Side-chain swaps in an antibody against Cmr5

A helical surface that mixes charges, hydroxyl groups and exposed hydrophobic side chains poses a chemical problem: a binder must cover the greasy parts while compensating each polar group it strips of water. Here that surface belongs to Cmr5, a CRISPR type III-B/RAMP module-associated protein from Euryarchaeota, and the binder is an antibody Fv. All the structures and binding outcomes below come from computation, and none has been measured.

Target sequence: MDKKGAVSAYQYGERAKSELIIASQLITVLSGLKDAERTGGRKIVLQCLESVRIELQFALRATNNSEFQKSIDNLNHAISLVESSDFDQSVKSIGSAITHATTVAMLAWQELEKHEFV

Starting antibody: VH: EVTLKESGPALVKPTQTLTLTCTFSGFSLSSAFEAVGWIRQPPGKALEWLANIWSYDFKVYNPSLKNRLTISKDTSKNQVVLTMTNMDPVDTATYYCARLRGTDDRVWGQGTMVTVSS VL: DIQMTQSPSSLSASVGDRVTITCLASEDIDNYLAWYQQKPGKAPKLLIYAASKLASGVPSRFSGSGSGTDYTLTISSLQPEDFATYYCQQTDILSYTFGGGTKVEIK

Co-folded model of the target and the binder:
């Protein structure tokens, strides 16, 4: 992986990781809501997840790293689970999405350390 | 060289709160991918994961114990603290802290034995 | 939560034997699996990470294989220092669960 590729992979991986962590916390909040508050909260959370998916799709195209495809697959599953109110399974699926995005960022960071950029 | 050391009481009475401190050197929780976790092992039994904390203060708990556990960090002291409430004799175990990077540099402390009895 | 089912729970073997230990995850964990060795009174030691990658300083007689939900640790020729308890651990979801362990004993 060249230096430009490592910087790009790090940027996309870190951003994806951070966004997915926020999404996990929002799904947890949503799981504690009831009735109208849950209905409204679900709309907001789904909009957030859609935005994160768009960012992951950019990350996949920019890096061509299959870990981002795995992250997207887990996010798609989590979205379906939010729609059906299976919040425990949704958070678990987001956990896997976080792991895949984190792997990209971590390996890229290690490459940048070798070249003394960080 | 990375090292971790657990400290805390060797004996706790039922219903009391256990506080364990992990003091480490050779890495910092201010670095982007660092995580510290707590694992326990009852005498003669299997390893049981308890909780993780990452450098950006993200926390994950064992679902069966999450109402009893609190994990926190003090980055300036290179310390991670685990608190476990309402201790019971079944919680008698060796408690470990560990560096949980996703690569081959996972390092465990020596462990500290905690006995819960009257 | 992902359940990790490890088998066998114990086995007896002789020096020189090929030993195989299996770990089943309740869900696909995409090779985010580690194997540890633990000797009595000691903290666990990492053997294998990412399902198949050998940790630094670990002898080449240890190998990991598998994918999806099914993973295997193999010791190609058991040595006296290999009598220990072995654990698998998933790190795909952030609740880093362990298998129940496999005790390898002298036959």
């Amino acid at each position: 992986m060249d230096k430009k590729g490592a910087v790009s992979a790090y940027q996309y991986g870190e951003r994806a990781k951070s966004e997915l962590i926020i999404a996990s916390q929002l799904i947890t909040v949503l799981s504690g809501l009831k009735d109208a508050e849950r209905t409204g909260g679900r709309k907001i959370v789904l909009q957030c997840l859609e935005s994160v998916r768009i960012e992951l799709q950019f990350a996949l195209r920019a890096t061509n790293n299959s870990e981002f495809q795995k992250s997207i697959d887990n996010l798609n599953h989590a979205i379906s689970l939010v729609e059906s109110s299976d919040f425990d399974q949704s958070v678990k699926s987001i956990g896997s999405a976080i792991t895949h995005a984190t792997t990209v960022a971590m390996l890229a960071w290690q490459e940048l350390e070798k070249h003394e950029f960080v | 060289e990375v090292t971790l050391k657990e400290s805390g009481p060797a004996l706790v009475k039922p219903t009391q709160t256990l506080t364990l401190t992990c003091t480490f050197s050779g890495f910092s929780l201010s670095s982007a991918f660092e995580a510290v976790g707590w694992i326990r092992q009852p005498p003669g039994k299997a390893l049981e994961w308890l909780a993780n904390i990452w450098s950006y203060d993200f926390k994950v708990y064992n679902p069966s114990l999450k109402n009893r556990l609190t994990i926190s960090k003090d980055t300036s002291k290179n310390q991670v603290v685990l608190t476990m409430t309402n201790m019971d004799p079944v919680d008698t175990a060796t408690y470990y802290c560990a560096r949980l990077r996703g690569t081959d540099d996972r390092v465990w402390g020596q462990g500290t034995m905690v006995t819960v009895s009257s | 939560d992902i359940q990790m089912t490890q088998s066998p729970s114990s086995l007896s073997a002789s020096v020189g034997d090929r030993v195989t230990i299996t770990c089943l995850a309740s869900e696909d964990i995409d090779n985010y699996l580690a194997w540890y060795q633990q000797k009595p009174g000691k903290a666990p030691k990492l053997l294998i990470y990412a399902a198949s990658k050998l940790a630094s300083g670990v002898p080449s007689r240890f190998s990991g294989s598998g994918s999806g939900t099914d993973y295997t640790l193999t010791i190609s020729s058991l040595q006296p220092e290999d009598f220990a308890t072995y654990y698998c651990q998933q790190t795909d979801i952030l609740s880093y669960t362990f298998g129940g362990g496999t005790k390898v004993e002298i036959k």

Residues are numbered sequentially along each chain, not by an antibody scheme. Each trial is compared with the parent sequence, meaning the best design up to that point.

1. Q: Heavy-chain A32, in CDR-H1, grazes target Y10 and E14, while light-chain I93, in CDR-L3, rests against target K92. What do the swaps A32N and I93V do together? A: The pair ranks better, and both enter the parent sequence. Heavy-chain N32 hydrogen-bonds to target E14 and K17, light-chain V93 still meets target K92, and heavy-chain F33 gains contact with target T102. An amide that both donates and accepts hydrogen bonds plausibly suits the opposite charges, but this trial cannot apportion the credit.

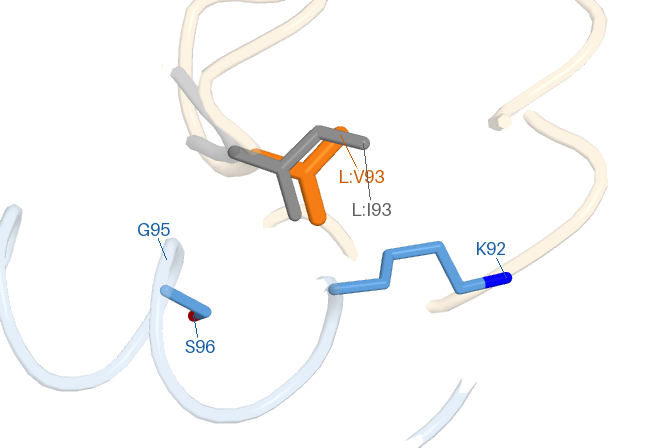
Light-chain I93V beside target K92, G95 and S96, with the old side chain gray, the new one orange and target residues blue. Only one of the repeated predictions is pictured each time, with dashes for its possible hydrogen bonds; the text goes by what most predictions agree on, which may be fewer bonds.

2. Q: Light-chain Y32, in CDR-L1, hydrogen-bonds to target E67 and T103 and lies against T99 and H100. How does Y32H fare? A: It ranks far worse and is dropped. No reliable binding arrangement is predicted. Histidine is aromatic and polar, but probably too short to reach tyrosine's partners.

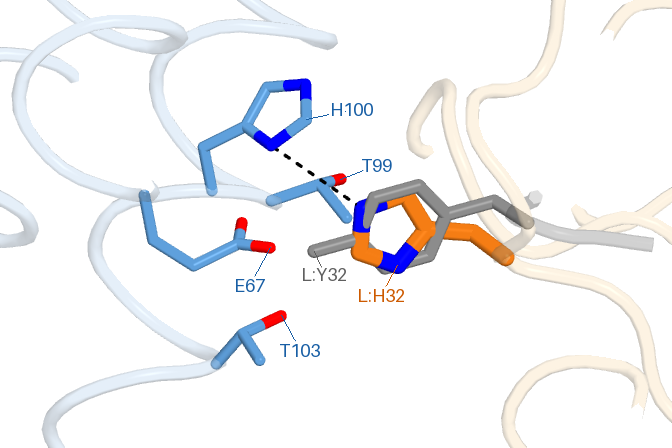
Light-chain Y32H with target E67, T99, H100 and T103.

3. Q: Heavy-chain Y56, in CDR-H2, leans on target I21. What follows from Y56R? A: The variant ranks far worse, so tyrosine stays. The antibody cannot be placed with confidence. A flexible cation is presumably a poor substitute for a ring beside target I21, especially with positive K17 nearby.

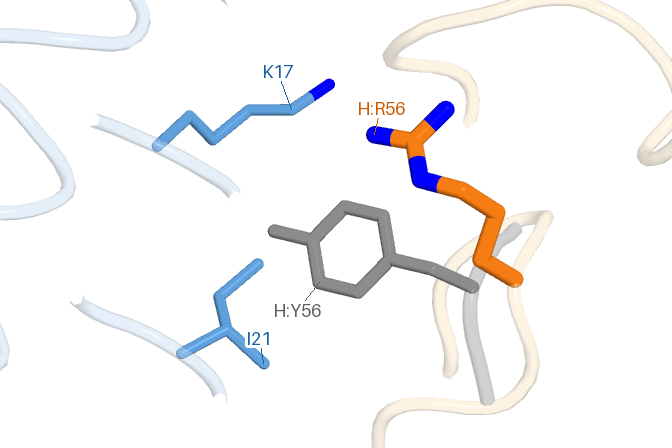
Heavy-chain Y56R, overlaid on the parent's pose, with target K17 and I21.

4. Q: Heavy-chain Y56 contacts target I21, and light-chain E27, in CDR-L1, forms a salt bridge with target K92. What if Y56V is combined with E27Q? A: This ranks far worse, and neither swap is kept. The modelled complex is too uncertain to read. Valine has less reach than tyrosine and glutamine lacks glutamate's charge, so either or both could be responsible.

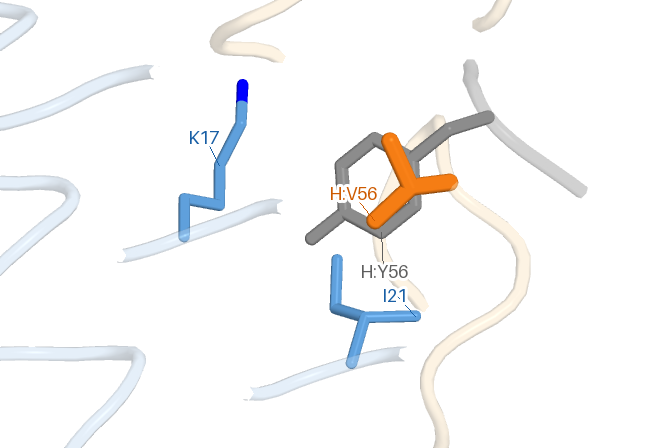
Heavy-chain Y56V with target K17 and I21.

5. Q: Light-chain D30, in CDR-L1, touches target K70 and hydrogen-bonds to H100, while light-chain T91, in CDR-L3, skims target T99. How do D30R and T91V compare with the parent sequence? A: Together they rank worse and are set aside. Light-chain R30 forms a salt bridge with target D73 but lies against positive K70, and light-chain V91 makes no lasting contact. The antibody shifts, bringing heavy-chain F58 onto target I98 and heavy-chain V60 and P63 onto target K92. Meanwhile heavy-chain T103 leaves target M106, light-chain Y32 leaves target T99, and the light-chain E27 salt bridge breaks. Charge repulsion may drive this, though the swaps are not tested separately.

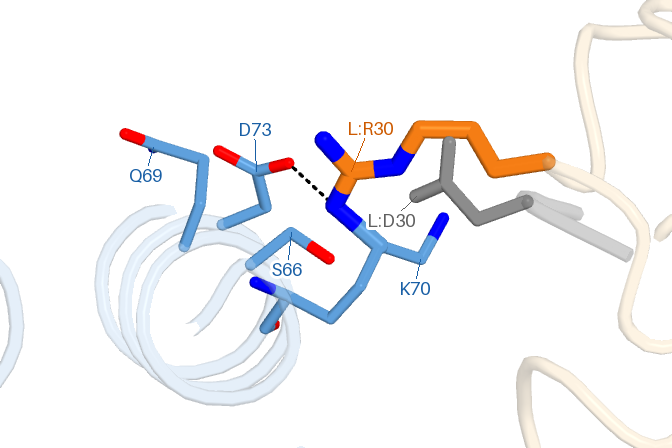
Light-chain D30R, with the parent overlaid on the new pose, near target S66, Q69, K70 and D73.

6. Q: Light-chain Y32 sets its ring against target T99 and H100 and bonds to E67 and T103. Where does Y32L rank? A: Far worse, leaving the parent sequence unchanged. No dependable complex emerges. Leucine is hydrophobic, but it has neither the flat ring nor the hydroxyl that this spot appears to favor.

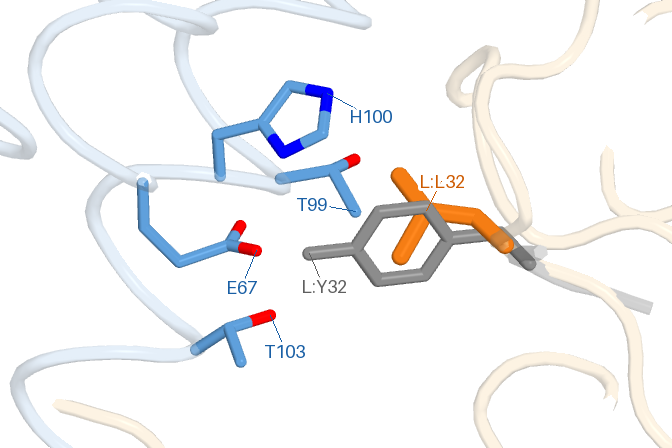
Light-chain Y32L with target E67, T99, H100 and T103.

7. Q: Light-chain D30 sits against target K70 and H100, hydrogen-bonding to the latter. What is the effect of D30S? A: The design ranks better and becomes the parent sequence. Serine only brushes those residues, and light-chain D92 now hydrogen-bonds to target H100. A small neutral side chain may free the histidine for that partner and ease the crowding of negative charges on the light chain.

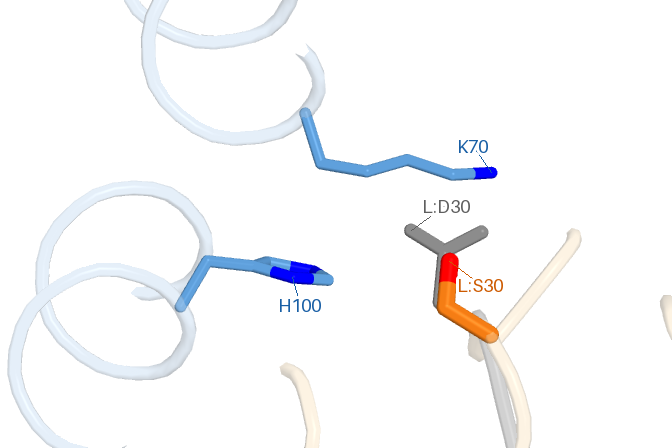
Light-chain D30S with target K70 and H100.

8. Q: Light-chain V93 rests against target K92. What happens with V93Q? A: It ranks worse, and valine remains. Glutamine still touches target K92, but that lysine loses its salt bridge to light-chain E27. The longer polar side chain may disturb how the lysine is held.

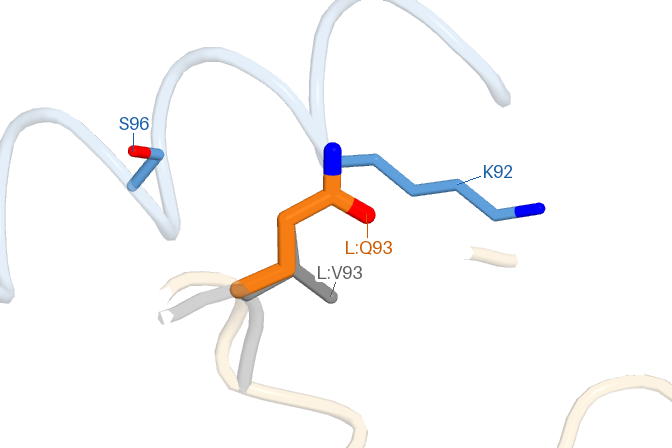
Light-chain V93Q with target K92 and S96.

9. Q: In the current parent sequence, heavy-chain N32 hydrogen-bonds to target Y10, E14 and K17. How does N32L do? A: Leucine ranks worse and is not adopted. It settles against target Y10 and W109, but its side chain cannot hydrogen-bond. The added hydrophobic contact apparently fails to repay the lost polar network.

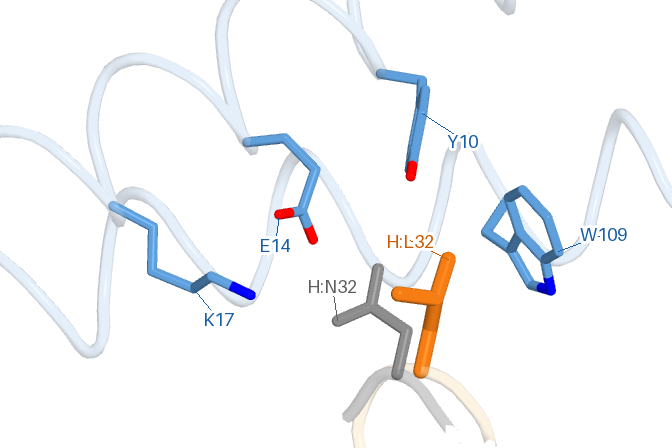
Heavy-chain N32L with target Y10, E14, K17 and W109.

10. Q: Heavy-chain G102, in CDR-H3, makes only glancing contact with target M106. What does G102R bring? A: It ranks far worse, so glycine is retained. Arginine lies against target T99 and hydrogen-bonds to target T102 and T103, while heavy-chain F33 loses contact with target T102. These contacts alone do not explain so large a fall. Burying a bulky charge or restricting the loop's backbone may be the cost.

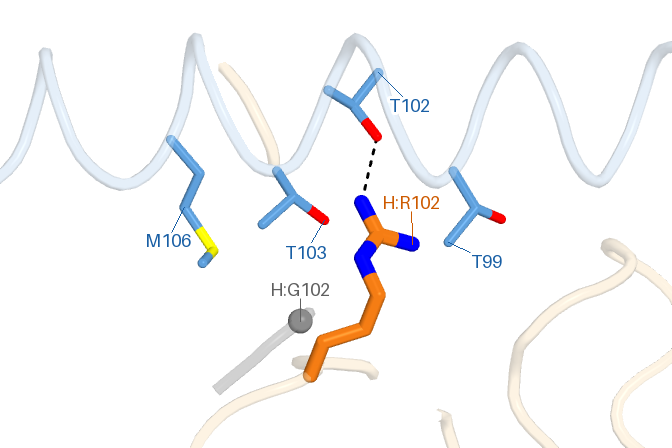
Heavy-chain G102R with target T99, T102, T103 and M106.

11. Q: Light-chain D92, in CDR-L3, hydrogen-bonds to target S96 and H100 and has a backbone hydrogen bond with T99. Light-chain V93 touches target K92. What comes of D92L with V93I? A: The combination ranks far worse and is discarded. Neither new residue stays in contact with the target. Losing aspartate's bonds seems the likelier cause, since isoleucine meets target K92 in the starting antibody, but D92L is not tested alone.

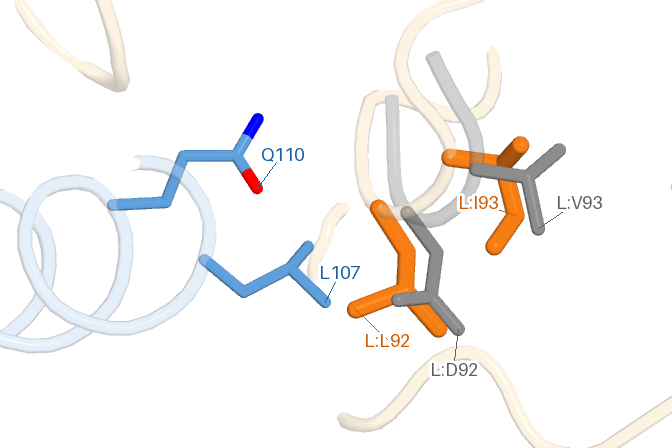
Light-chain D92L and V93I, with the parent overlaid on the new pose, near target L107 and Q110.

12. Q: Heavy-chain Y56 now lies against both K17 and I21 of the target. How does Y56N compare? A: It ranks far worse, and the parent sequence stands. The prediction offers no trustworthy placement. A small amide probably cannot cover the isoleucine and the lysine's hydrocarbon stem as a broad ring does, and neither arginine nor valine offers that surface.

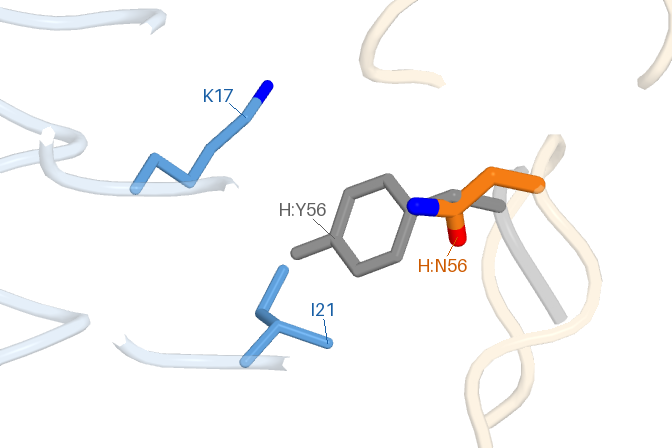
Heavy-chain Y56N, overlaid on the parent's pose, with target K17 and I21.

13. Q: Light-chain V93 contacts the positively charged target K92. What does V93E do? A: The swap ranks far worse and is rejected. With no credible complex predicted, there is no evidence of a new salt bridge. Another acid near light-chain E27 and D92 may cause repulsion, and, like glutamine, glutamate gives up valine's compact nonpolar shape.

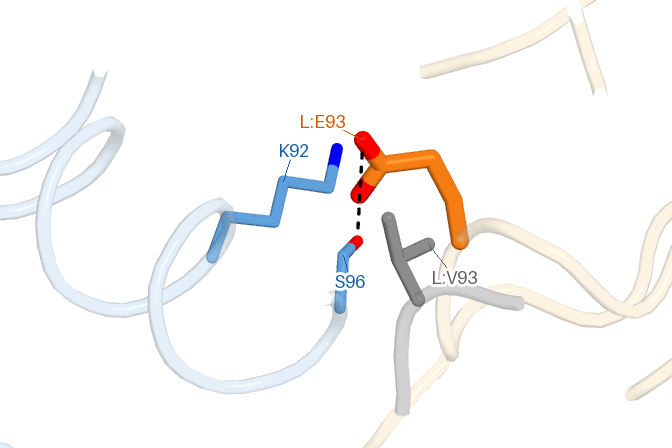
Light-chain V93E with target K92 and S96.

14. Q: Heavy-chain F58, in CDR-H2, sits against target I21, S24 and I98. What is the result of F58L? A: It ranks better and joins the parent sequence. Leucine merely grazes target I98, so the contacts do not explain the gain. Perhaps a smaller side chain lets the surrounding interface settle with less strain.

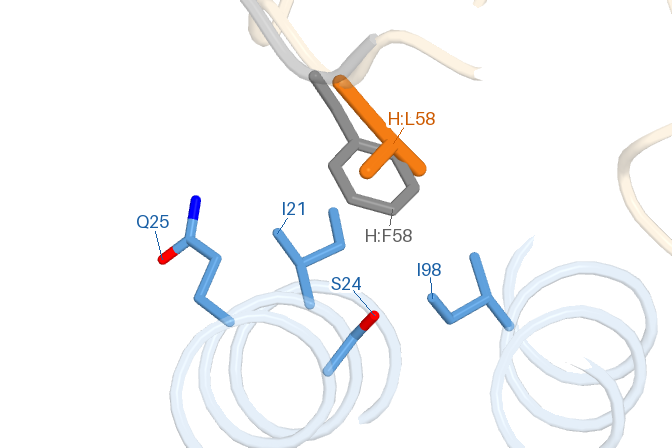
Heavy-chain F58L with target I21, S24, Q25 and I98.

15. Q: Light-chain K53, in CDR-L2, has no persistent contact with the target. How does K53T fare? A: It ranks about the same and is not carried forward. Threonine also stays clear of the target, suggesting that the charge here matters little.

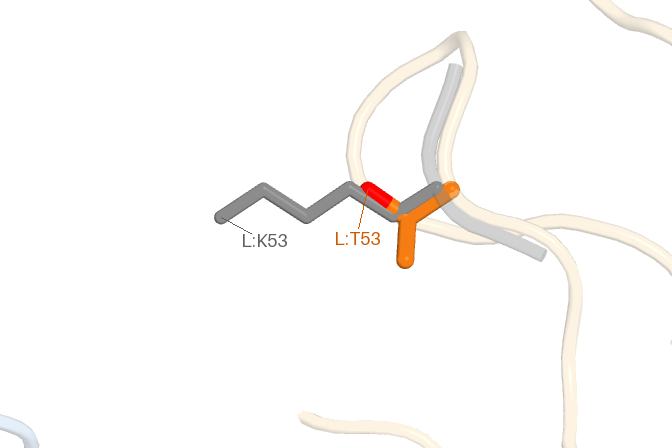
Light-chain K53T, with no target residue near enough to draw.

16. Q: Light-chain Y32 still bonds to target E67 and T103 and covers T99 and H100. What about Y32F? A: Phenylalanine ranks worse, so tyrosine stays. The ring keeps its contacts with target T99 and H100, but the hydroxyl's bonds vanish, as does the bond from light-chain D92 to target H100. The fall is milder than with histidine or leucine, implying that the six-membered ring and the hydroxyl both contribute.

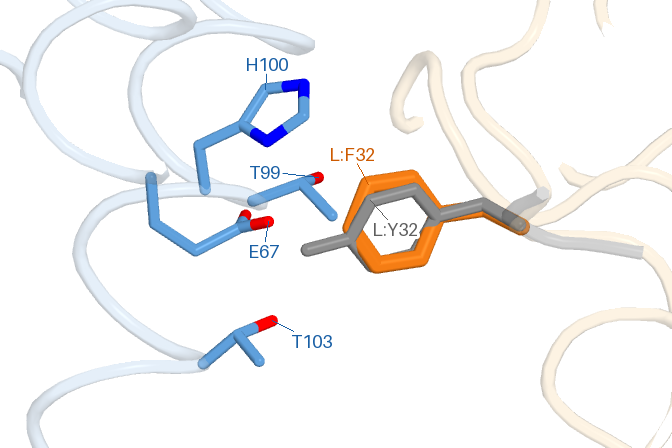
Light-chain Y32F with target E67, T99, H100 and T103.

17. Q: Heavy-chain F33 nestles among target Y10, T102, A105, M106 and W109, while light-chain D92 bonds to target S96, T99 and H100. Where do F33V and D92L leave the design? A: It ranks far worse, and neither swap is kept. No convincing bound arrangement is predicted. Valine probably underfills the hydrophobic patch, and leucine cannot make aspartate's side-chain bonds, but their shares of the loss are unknown.

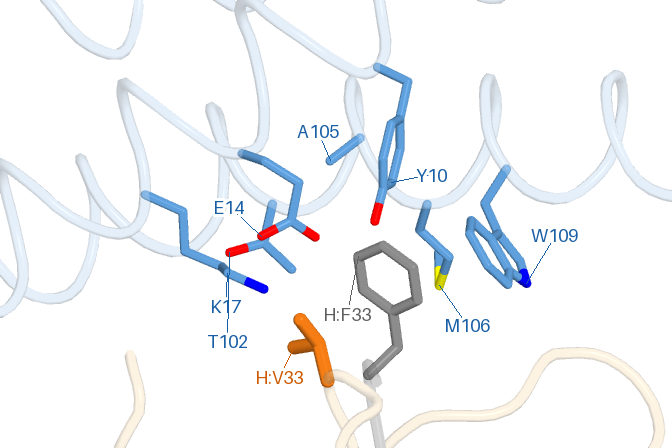
Heavy-chain F33V, overlaid on the parent's pose, with target Y10, T102, A105, M106 and W109 among the residues drawn.

The best design overall comes from trial 14 and ranks far better than the start, with a confidently predicted interface. It carries heavy-chain A32N and F58L and light-chain D30S and I93V.

Final antibody: VH: EVTLKESGPALVKPTQTLTLTCTFSGFSLSSNFEAVGWIRQPPGKALEWLANIWSYDLKVYNPSLKNRLTISKDTSKNQVVLTMTNMDPVDTATYYCARLRGTDDRVWGQGTMVTVSS VL: DIQMTQSPSSLSASVGDRVTITCLASEDISNYLAWYQQKPGKAPKLLIYAASKLASGVPSRFSGSGSGTDYTLTISSLQPEDFATYYCQQTDVLSYTFGGGTKVEIK

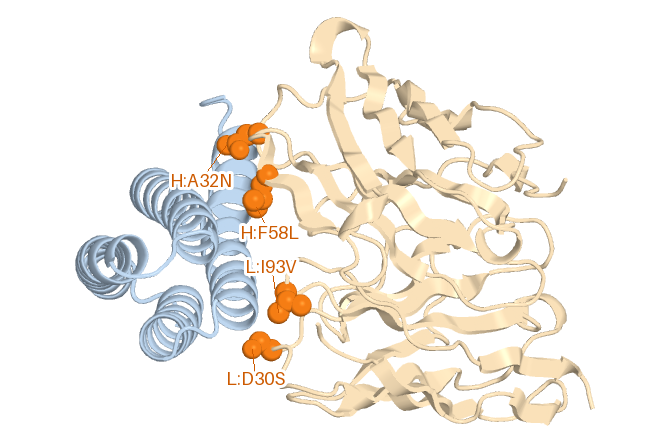
The whole final complex, with the target pale blue, the antibody pale orange and side chains that differ from the start as orange spheres.

Against this face of Cmr5, the predictions favor aromatic anchors flanked by well-matched polar groups. The clearest preferences are tyrosine at light-chain 32, with its ring on target T99 and H100 and its hydroxyl toward E67 and T103, and tyrosine at heavy-chain 56, across target K17 and I21. Heavy-chain 32 does best with an amide that reaches target Y10, E14 and K17. Heavy-chain F33, in the patch around target M106 and W109, and light-chain D92, bonded to target S96 and H100, also look central, although they are changed only in paired swaps. Target K92 appears best served by a compact nonpolar residue at light-chain 93 and a salt bridge from light-chain E27.

Elsewhere the predictions favor modest size: serine at light-chain 30, leucine over phenylalanine at heavy-chain 58, and glycine over arginine at heavy-chain 102. They disfavor trimming either tyrosine, placing arginine near the target's lysines, and putting long polar or acidic side chains at light-chain 93. Extra contacts alone do not improve predicted binding here, particularly when they cost a neighboring residue its partner.